# Substitutions in a nanobody against a bacterial sensor kinase

The target was a putative two-component sensor histidine kinase from Rhodocyclales, of which this sequence may be a single domain.

Target sequence: MRILVIDDDVDGADALAALLTQSGHDVEVAYEGSQALGLSFAAEAAIVDLTMPAMDGFEVARRLRQAYGASLRLIAFSGHDDDVTKRRVKVDFDGYLRKPASLADIYKALQR

Starting nanobody: EVQLVESGGGLVQAGGSLRLSCVASGIIVEDHKLAWYRQPPGNERDWVATIFEELTRYADSVKGRFTVSRDNAKNTLYLQMNSLEPEDTATYYCWDNRNDIWGQGTLVTVSS

This is the structural model for those sequences.
Amino acid sequence: MRILVIDDDVDGADALAALLTQSGHDVEVAYEGSQALGLSFAAEAAIVDLTMPAMDGFEVARRLRQAYGASLRLIAFSGHDDDVTKRRVKVDFDGYLRKPASLADIYKALQR
Amino acid sequence: EVQLVESGGGLVQAGGSLRLSCVASGIIVEDHKLAWYRQPPGNERDWVATIFEELTRYADSVKGRFTVSRDNAKNTLYLQMNSLEPEDTATYYCWDNRNDIWGQGTLVTVSS
């Protein structure tokens, strides 16, 4: 699977990308939303941190939906769990991962 | 069996308006994340709008001109299209996120 990881935590993003690459996925990493939106990567899934400083993860998700359409599975990755966040995640994303997440949790979220 | 049936497409002059309908069966539209997509001639299917509960989202190209809504009593999703432009010419599809089910589409042609 072609997976885009979008997270401003460089060490965390690189560690996740390495784990997914070892599992046989093609992975690109972006450390901010503008970088992610500028990539020529035909992603099938994106794991998006909701709390990036320059562009929030909800706006990144909306722009990725606009660019990729229904073919992209969007997964929110966040430490937040309040009801407002959960409803916004449902409209903008296809799945949700709470930080920290196990590899099993990530694979489950990547499945439809 | 889940089915989505679009209607309301047709030929319209630039600057005009149309309302598309998507009648659902086998789901309750109130409980589902639903979306409109469009496929311009010779192009891929592009995201137009999403609705989930009271929340709506729009592609930049249609924001301010198109409104997604639903009538729960009729189990129907709507797309009100105002200030139509020739670039809006496409086959319009409704989509149910949960079941990954598409309608058959309705053709909108906007003449200049």
């Amino acid at each position: 699977m072609r997976i885009l990881v979008i997270d401003d935590d460089v060490d965390g993003a690189d560690a996740l990308a390495a784990l997914l690459t070892q599992s046989g996925h093609d992975v690109e990493v972006a450390y901010e939303g503008s970088q992610a939106l500028g990539l020529s990567f035909a992603a099938e899934a994106a794991i998006v941190d909701l709390t990036m400083p320059a562009m929030d993860g909800f706006e990144v998700a909306r722009r990725l939906r606009q660019a990729y359409g229904a073919s992209l599975r969007l997964i929110a990755f966040s430490g937040h769990d309040d009801d407002v966040t959960k409803r916004r995640v449902k409209v903008d994303f296809d799945g949700y991962l709470r930080k920290p997440a196990s590899l099993a949790d990530i694979y489950k979220a990547l499945q439809r | 069996e889940v089915q989505l049936v679009e209607s309301g497409g047709g030929l319209v002059q630039a600057g005009g308006s149309l309302r598309l309908s998507c009648v659902a069966s086998g789901i309750i539209v109130e409980d589902h994340k639903l979306a409109w997509y469009r496929q311009p001639p010779g192009n891929e299917r592009d995201w137009v709008a999403t609705i989930f509960e009271e929340l709506t989202r729009y592609a930049d190209s249609v924001k301010g001109r198109f409104t997604v809504s639903r009538d729960n009593a009729k189990n129907t999703l709507y797309l009100q299209m105002n200030s139509l432009e020739p670039e809006d010419t496409a086959t319009y599809y409704c989509w149910d996120n949960r079941n990954d089910i598409w309608g058959q589409g309705t053709l909108v042609t906007v003449s200049s």

The target's site included a helical stretch bearing Arg62, Arg65 and Gln66, followed by Gly69 and Ala70 in a loop. Another helical stretch presented basic Arg87, Arg88 and Lys90 beside hydrophobic Val91 and acidic Asp92, while Phe93, Asp94 and Arg112 lay in loops. Numbering runs sequentially along each chain and follows no antibody scheme.

All structures and binding effects described here were computed, not measured. Each variant was made from the best design so far, called the template, and compared with it.

## 1. Leu55 to Gly, Tyr58 to Gln, Ala59 to Asn and Arg98 to Gln

Changing Leu55 to Gly, Tyr58 to Gln and Ala59 to Asn in CDR2, with Arg98 to Gln in CDR3, sharply decreased predicted affinity. Leu55 had rested against the target's Arg87 and Val91, and Ala59 against its Gln66. The Tyr58 backbone had hydrogen-bonded to target Arg62, whereas Arg98 had no consistent partner.

The variant could not be placed reliably on the target. Glycine has no side chain to replace leucine's packing, but no single substitution could be blamed. The starting nanobody remained the template.

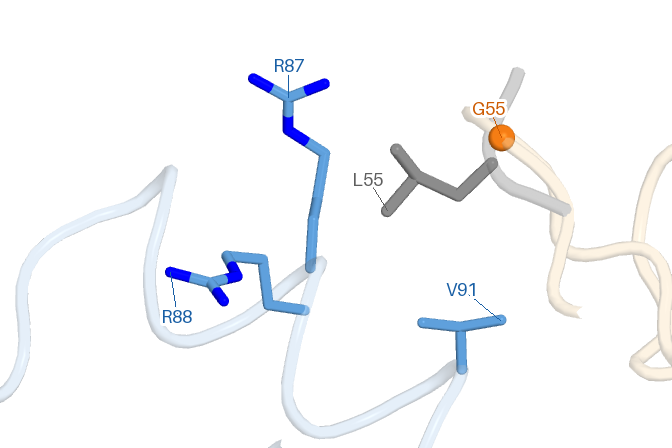
Leu55 to Gly, overlaid on the template's pose, with the old side chain gray, the new residue orange and target Arg87, Arg88 and Val91 blue. The close-ups each come from a single predicted structure, whose polar contacts are dashed; only those that persist from model to model count as bonds in the text.

## 2. Arg57 to Ser

Arg57 to Ser in CDR2 was predicted to improve binding. The arginine had packed against the target's Val91 and Asp92 and formed a salt bridge with the latter, but it also sat near the target's positively charged Arg88. Serine hydrogen-bonded to Asp92 instead.

Nanobody Thr50 gained contact with target Val91, while salt bridges to the target's Arg62 and Arg112 disappeared. Relief from repulsion or crowding may have outweighed those losses. This variant became the template.

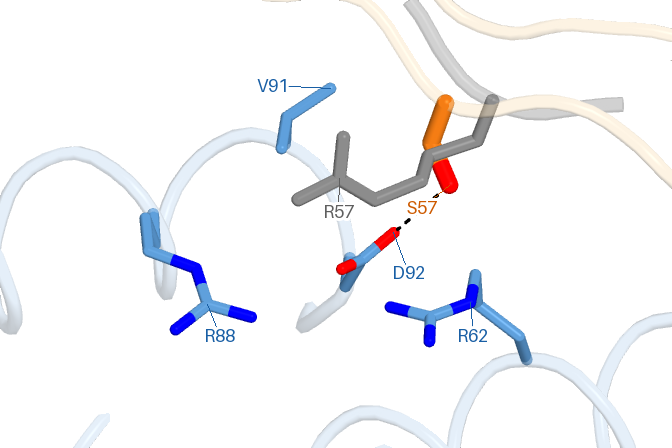
Arg57 to Ser, with target Arg62, Arg88, Val91 and Asp92.

## 3. Ser57 to Ile

With Ser57 to Ile, predicted affinity decreased. Isoleucine lay against the target's Val91 and Asp92, but its side chain could not donate serine's hydrogen bond. Restored contacts with target Arg62 did not compensate. A small polar group seemed to suit the neighboring carboxylate better than a branched hydrocarbon, and Ser57 was kept.

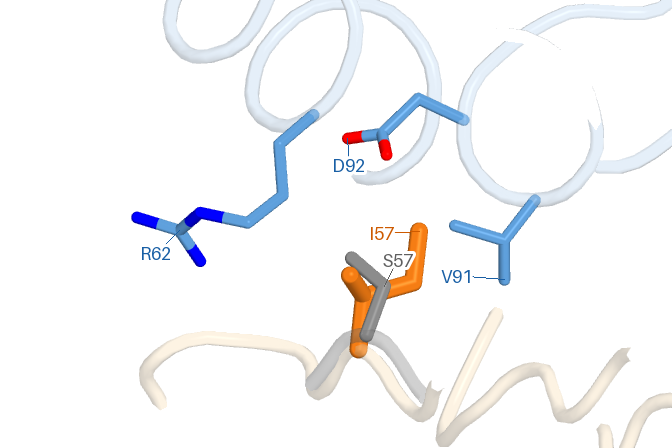
Ser57 to Ile, with target Arg62, Val91 and Asp92.

## 4. Thr50 to Val, Phe52 to Ile, Thr56 to Gln and Ser57 to Asp

Together, Thr50 to Val, Phe52 to Ile, Thr56 to Gln and Ser57 to Asp were predicted to impair binding severely. In the template's CDR2, Thr50 and Phe52 had met target Val91, Phe52 also reached target Lys90, and Thr56 only grazed the surface.

No dependable complex emerged, and the set was discarded. Asp57 would have put a negative charge beside target Asp92, a plausible problem that was not tested alone.

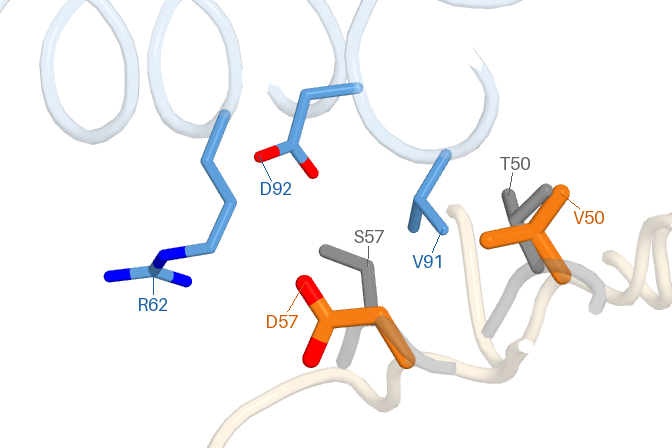
Ser57 to Asp and Thr50 to Val, with target Arg62, Val91 and Asp92.

## 5. Lys33 to Ile

Lys33 to Ile in CDR1 caused a large decrease in predicted affinity. On the target, the lysine had hydrogen-bonded to the backbone of Lys90 and Phe93, touched Val91 and formed a salt bridge with Asp94. Isoleucine lacks the charged amino group behind those polar interactions, which probably explains why the variant had no well-defined binding position. Lys33 stayed.

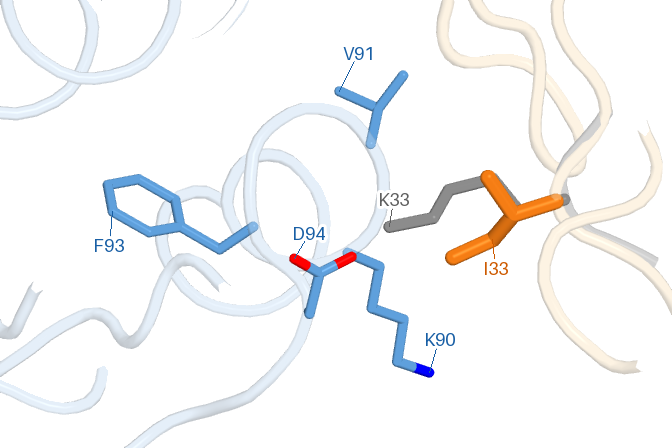
Lys33 to Ile, overlaid on the template's pose, with target Lys90, Val91, Phe93 and Asp94.

## 6. Thr50 to Val, Leu55 to Phe, Tyr58 to Asp and Asn97 to Gly

When Thr50 to Val, Leu55 to Phe, Tyr58 to Asp and Asn97 to Gly were combined, predicted affinity decreased greatly. Val50 still met target Val91, Phe55 extended leucine's contacts to target Arg88, and the Asp58 backbone bonded to target Arg62. In CDR3, Gly97 lost asparagine's hydrogen bond to target Asp94. These contacts did not explain so large a decline. The template was unchanged.

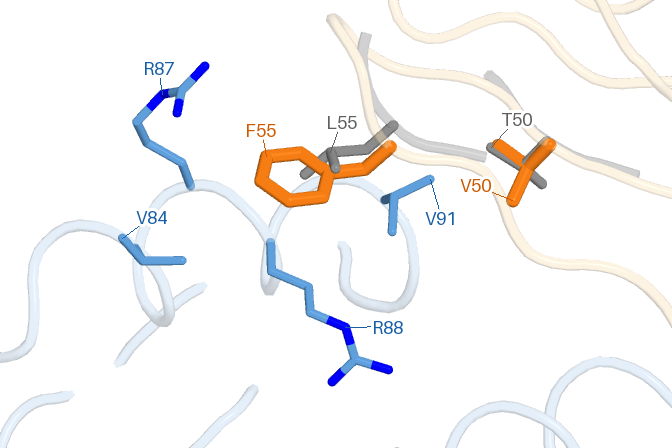
Leu55 to Phe and Thr50 to Val, with target Val84, Arg87, Arg88 and Val91.

## 7. Lys33 to Ala, Thr50 to Leu, Leu55 to Phe and Ser57 to Thr

A variant carrying Lys33 to Ala, Thr50 to Leu, Leu55 to Phe and Ser57 to Thr showed a steep decrease in predicted affinity. Its placement was uncertain, and it was dropped. Alanine could not reproduce lysine's bonds to the target's backbone and Asp94, while the other substitutions added bulk near the target's Val91 and Asp92. Either effect could have contributed.

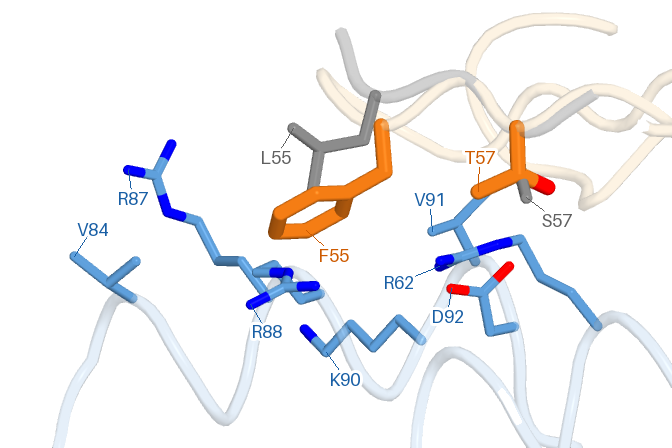
Leu55 to Phe and Ser57 to Thr, overlaid on the template's pose, with target residues including Arg87, Arg88, Val91 and Asp92.

## 8. Leu55 to Gly and Tyr58 to Leu

Pairing Leu55 to Gly with Tyr58 to Leu was predicted to impair binding greatly. Tyr58 had only brushed the target's Arg62 and Gln66, whereas Leu55 had packed against its Arg87 and Val91. Lost packing or added loop flexibility from glycine was therefore a reasonable suspect, though there was no trustworthy structure to inspect. Neither substitution was kept.

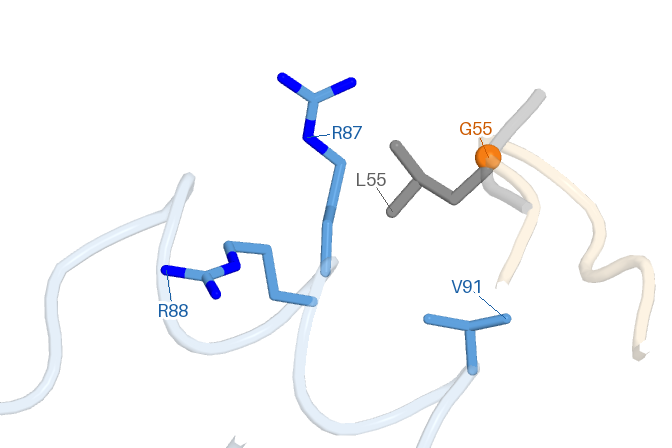
Leu55 to Gly, overlaid on the template's pose, with target Arg87, Arg88 and Val91.

## 9. Leu55 to Gln

Leu55 to Gln left predicted affinity about the same. Glutamine maintained contact with target Val91 but not Arg87, which also lost its salt bridge to nanobody Glu54. Nanobody Ser57 gained contact with Val91. Glutamine's methylene groups may have supplied enough packing to stand in for leucine. With no clear gain, the template retained Leu55.

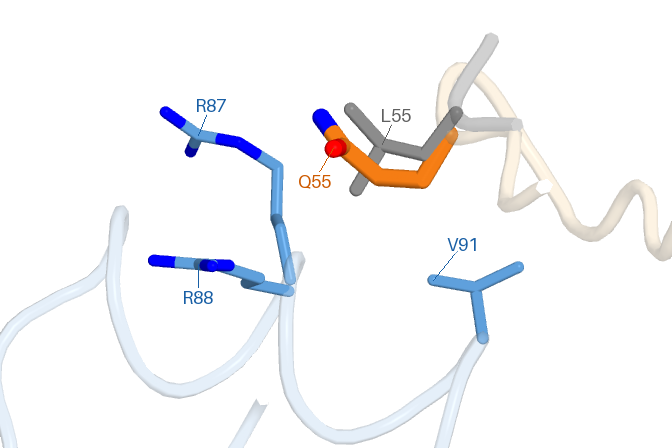
Leu55 to Gln, with target Arg87, Arg88 and Val91.

## 10. Ala59 to Gly

After Ala59 to Gly, predicted affinity was essentially unchanged. Removing the methyl group left only a glancing contact with target Gln66, suggesting that this packing had contributed little. The template kept Ala59.

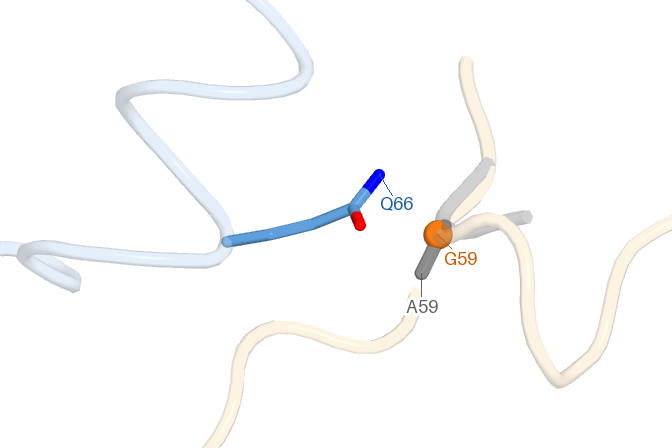
Ala59 to Gly, with target Gln66.

## 11. Glu53 to Ile and Leu55 to Ser

Glu53 to Ile with Leu55 to Ser, both in CDR2, strongly decreased predicted affinity. Glu53 had formed a salt bridge with target Lys90, which isoleucine could not replace, and serine offered less surface than leucine for covering target Val91. The modelled complex was unreliable, the effects could not be separated, and the pair was set aside.

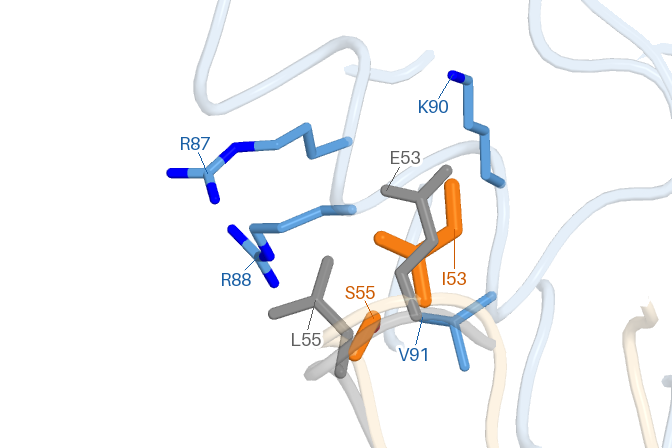
Leu55 to Ser and Glu53 to Ile, overlaid on the template's pose, with target Arg87, Arg88, Lys90 and Val91.

## 12. Glu53 to Ala and Thr56 to Tyr

The combination of Glu53 to Ala and Thr56 to Tyr was predicted to impair binding severely. It removed the charge facing target Lys90 and put a large ring where threonine had scarcely reached target Val91. Either could have accounted for the lack of a convincing bound arrangement. The template stood.

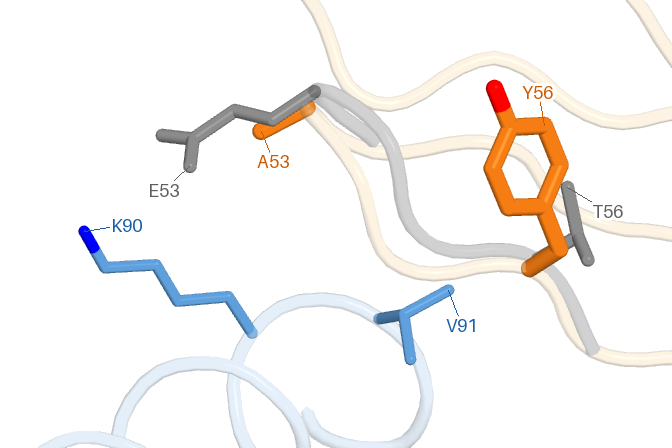
Glu53 to Ala and Thr56 to Tyr, with target Lys90 and Val91.

## 13. Lys33 to Tyr

On changing Lys33 to Tyr, predicted affinity decreased sharply. The variant found no reliable position on the target and was rejected. Tyrosine can donate a hydrogen bond, but it is bulky and uncharged. As with isoleucine, the result suggested that the target's Asp94 and nearby backbone favored lysine's flexible reach and positive tip.

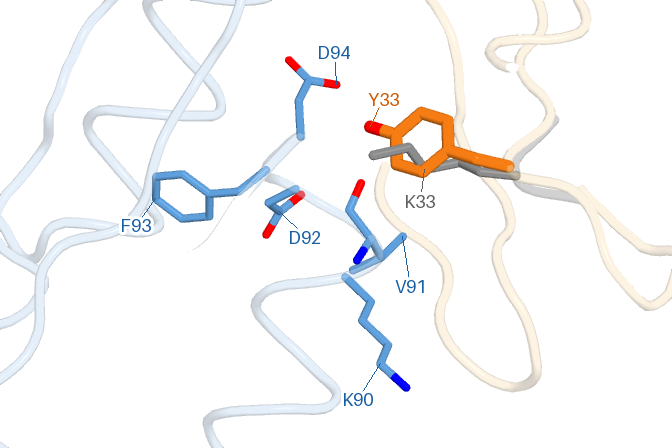
Lys33 to Tyr, overlaid on the template's pose, with target Lys90, Val91, Asp92, Phe93 and Asp94.

## 14. Glu54 to Asp and Leu55 to Val

Glu54 to Asp together with Leu55 to Val increased predicted affinity. The shorter acid gave up its salt bridge with target Arg87, while valine preserved packing against the target's Arg87 and Val91. A hydrogen bond involving backbone appeared between nanobody Glu53 and Arg87. Shorter side chains may have let CDR2 settle differently, although neither could be credited alone. Both entered the template.

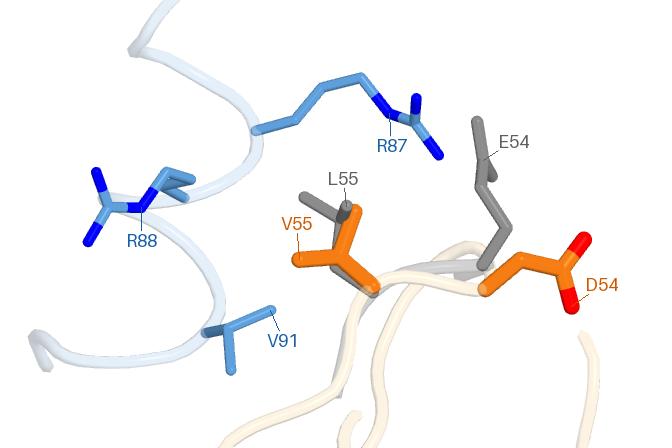
Leu55 to Val and Glu54 to Asp, with target Arg87, Arg88 and Val91.

## 15. Phe52 to Val, Val55 to Leu, Tyr58 to Trp and Arg98 to Asp

The set Phe52 to Val, Val55 to Leu, Tyr58 to Trp and Arg98 to Asp was predicted to improve binding. Val52 met the target's Lys90 and Val91, where the template's Phe52 had packed only against Lys90. Leu55 kept valine's partners, Trp58 remained peripheral, and nanobody Asp54 gained a salt bridge with target Arg87.

Asp98 lay just within reach of target Arg112, where a negative charge may have been more welcome than a positive one. Individual contributions were unresolved, and the whole variant became the template.

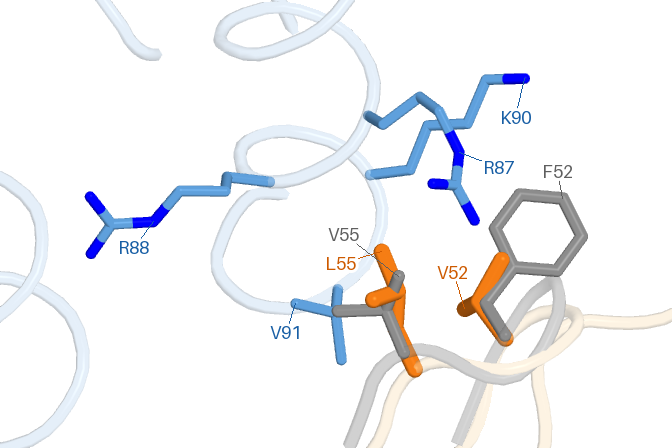
Val55 to Leu and Phe52 to Val, with target Arg87, Arg88, Lys90 and Val91.

## 16. Leu55 to Asn and Asp98 to Gln

With Leu55 to Asn and Asp98 to Gln, predicted affinity decreased. Asn55 still touched target Val91, but target Arg87 lost its packing partner and its salt bridges to nanobody Glu53 and Asp54. Gln98 made no lasting contact, and a regained hydrogen bond from nanobody Asn97 to target Asp94 did not compensate. Since similar losses at Arg87 had been tolerated with Gln55, removing Asp98's charge may also have mattered. Neither substitution was adopted.

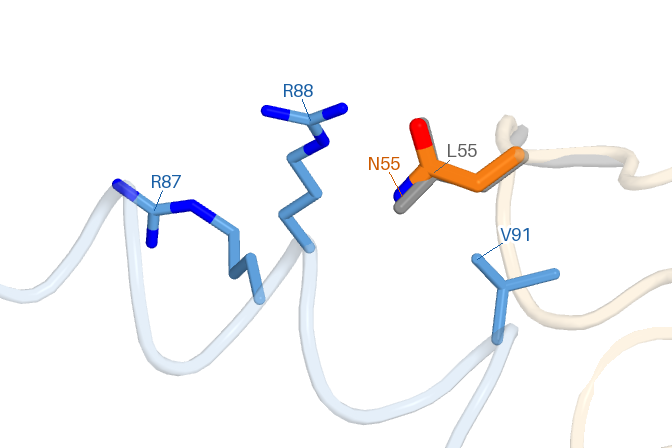
Leu55 to Asn, with target Arg87, Arg88 and Val91.

## 17. Glu53 to Ile

Glu53 to Ile alone was predicted to impair binding greatly. Glutamate had formed salt bridges with the target's Arg87 and Lys90, whereas isoleucine merely skimmed Lys90. Lost charge pairing was the likely cause, consistent with both earlier variants that removed this acid. Glu53 was retained.

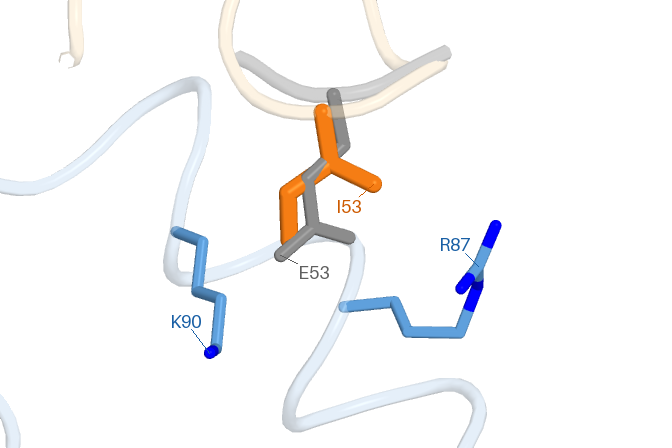
Glu53 to Ile, with target Arg87 and Lys90.

## The final design and what the target favored

Variant 15 was the best overall, with a confidently modelled interface and predicted affinity far above that of the starting nanobody. It carried Phe52 to Val, Glu54 to Asp, Arg57 to Ser, Tyr58 to Trp and Arg98 to Asp, with position 55 back at leucine.

Final nanobody: EVQLVESGGGLVQAGGSLRLSCVASGIIVEDHKLAWYRQPPGNERDWVATIVEDLTSWADSVKGRFTVSRDNAKNTLYLQMNSLEPEDTATYYCWDNDNDIWGQGTLVTVSS

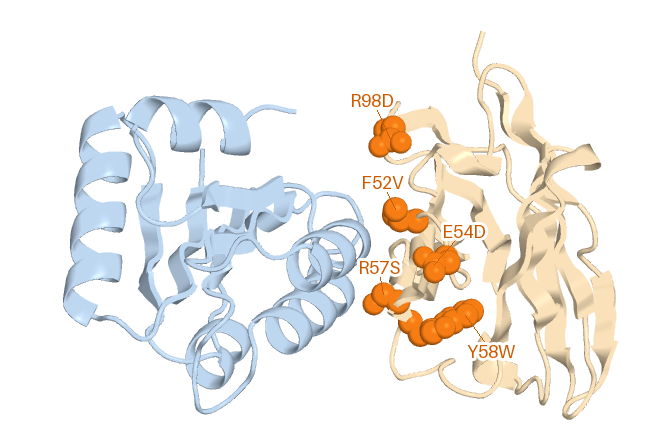
The final complex, with the target pale blue, the nanobody pale orange and side chains that differ from the start as orange spheres.

The predictions favored a lysine at nanobody position 33, reaching the target's Asp94 and the backbone of its Lys90 and Phe93, and a glutamate at 53, facing its Arg87 and Lys90. They also favored a small hydrogen-bonding serine at 57, beside target Asp92. Single substitutions supported each of these preferences, while the salt bridge from position 54 appeared dispensable.

Around target Val91, the favored design used the moderately sized Thr50, Val52 and Leu55. Position 55 also accommodated glutamine, or valine alongside Asp54. Nanobody Tyr37, Trp47, Asp60, Trp95 and Trp102 covered the target's Arg65, Gln66, Gly69 and Ala70, but were never varied.

The predictions argued against replacing Lys33 or Glu53 with uncharged residues, and against arginine or isoleucine at 57. Glycine, serine, asparagine and phenylalanine at 55 were also disfavored, though less certainly, because each appeared only alongside other substitutions.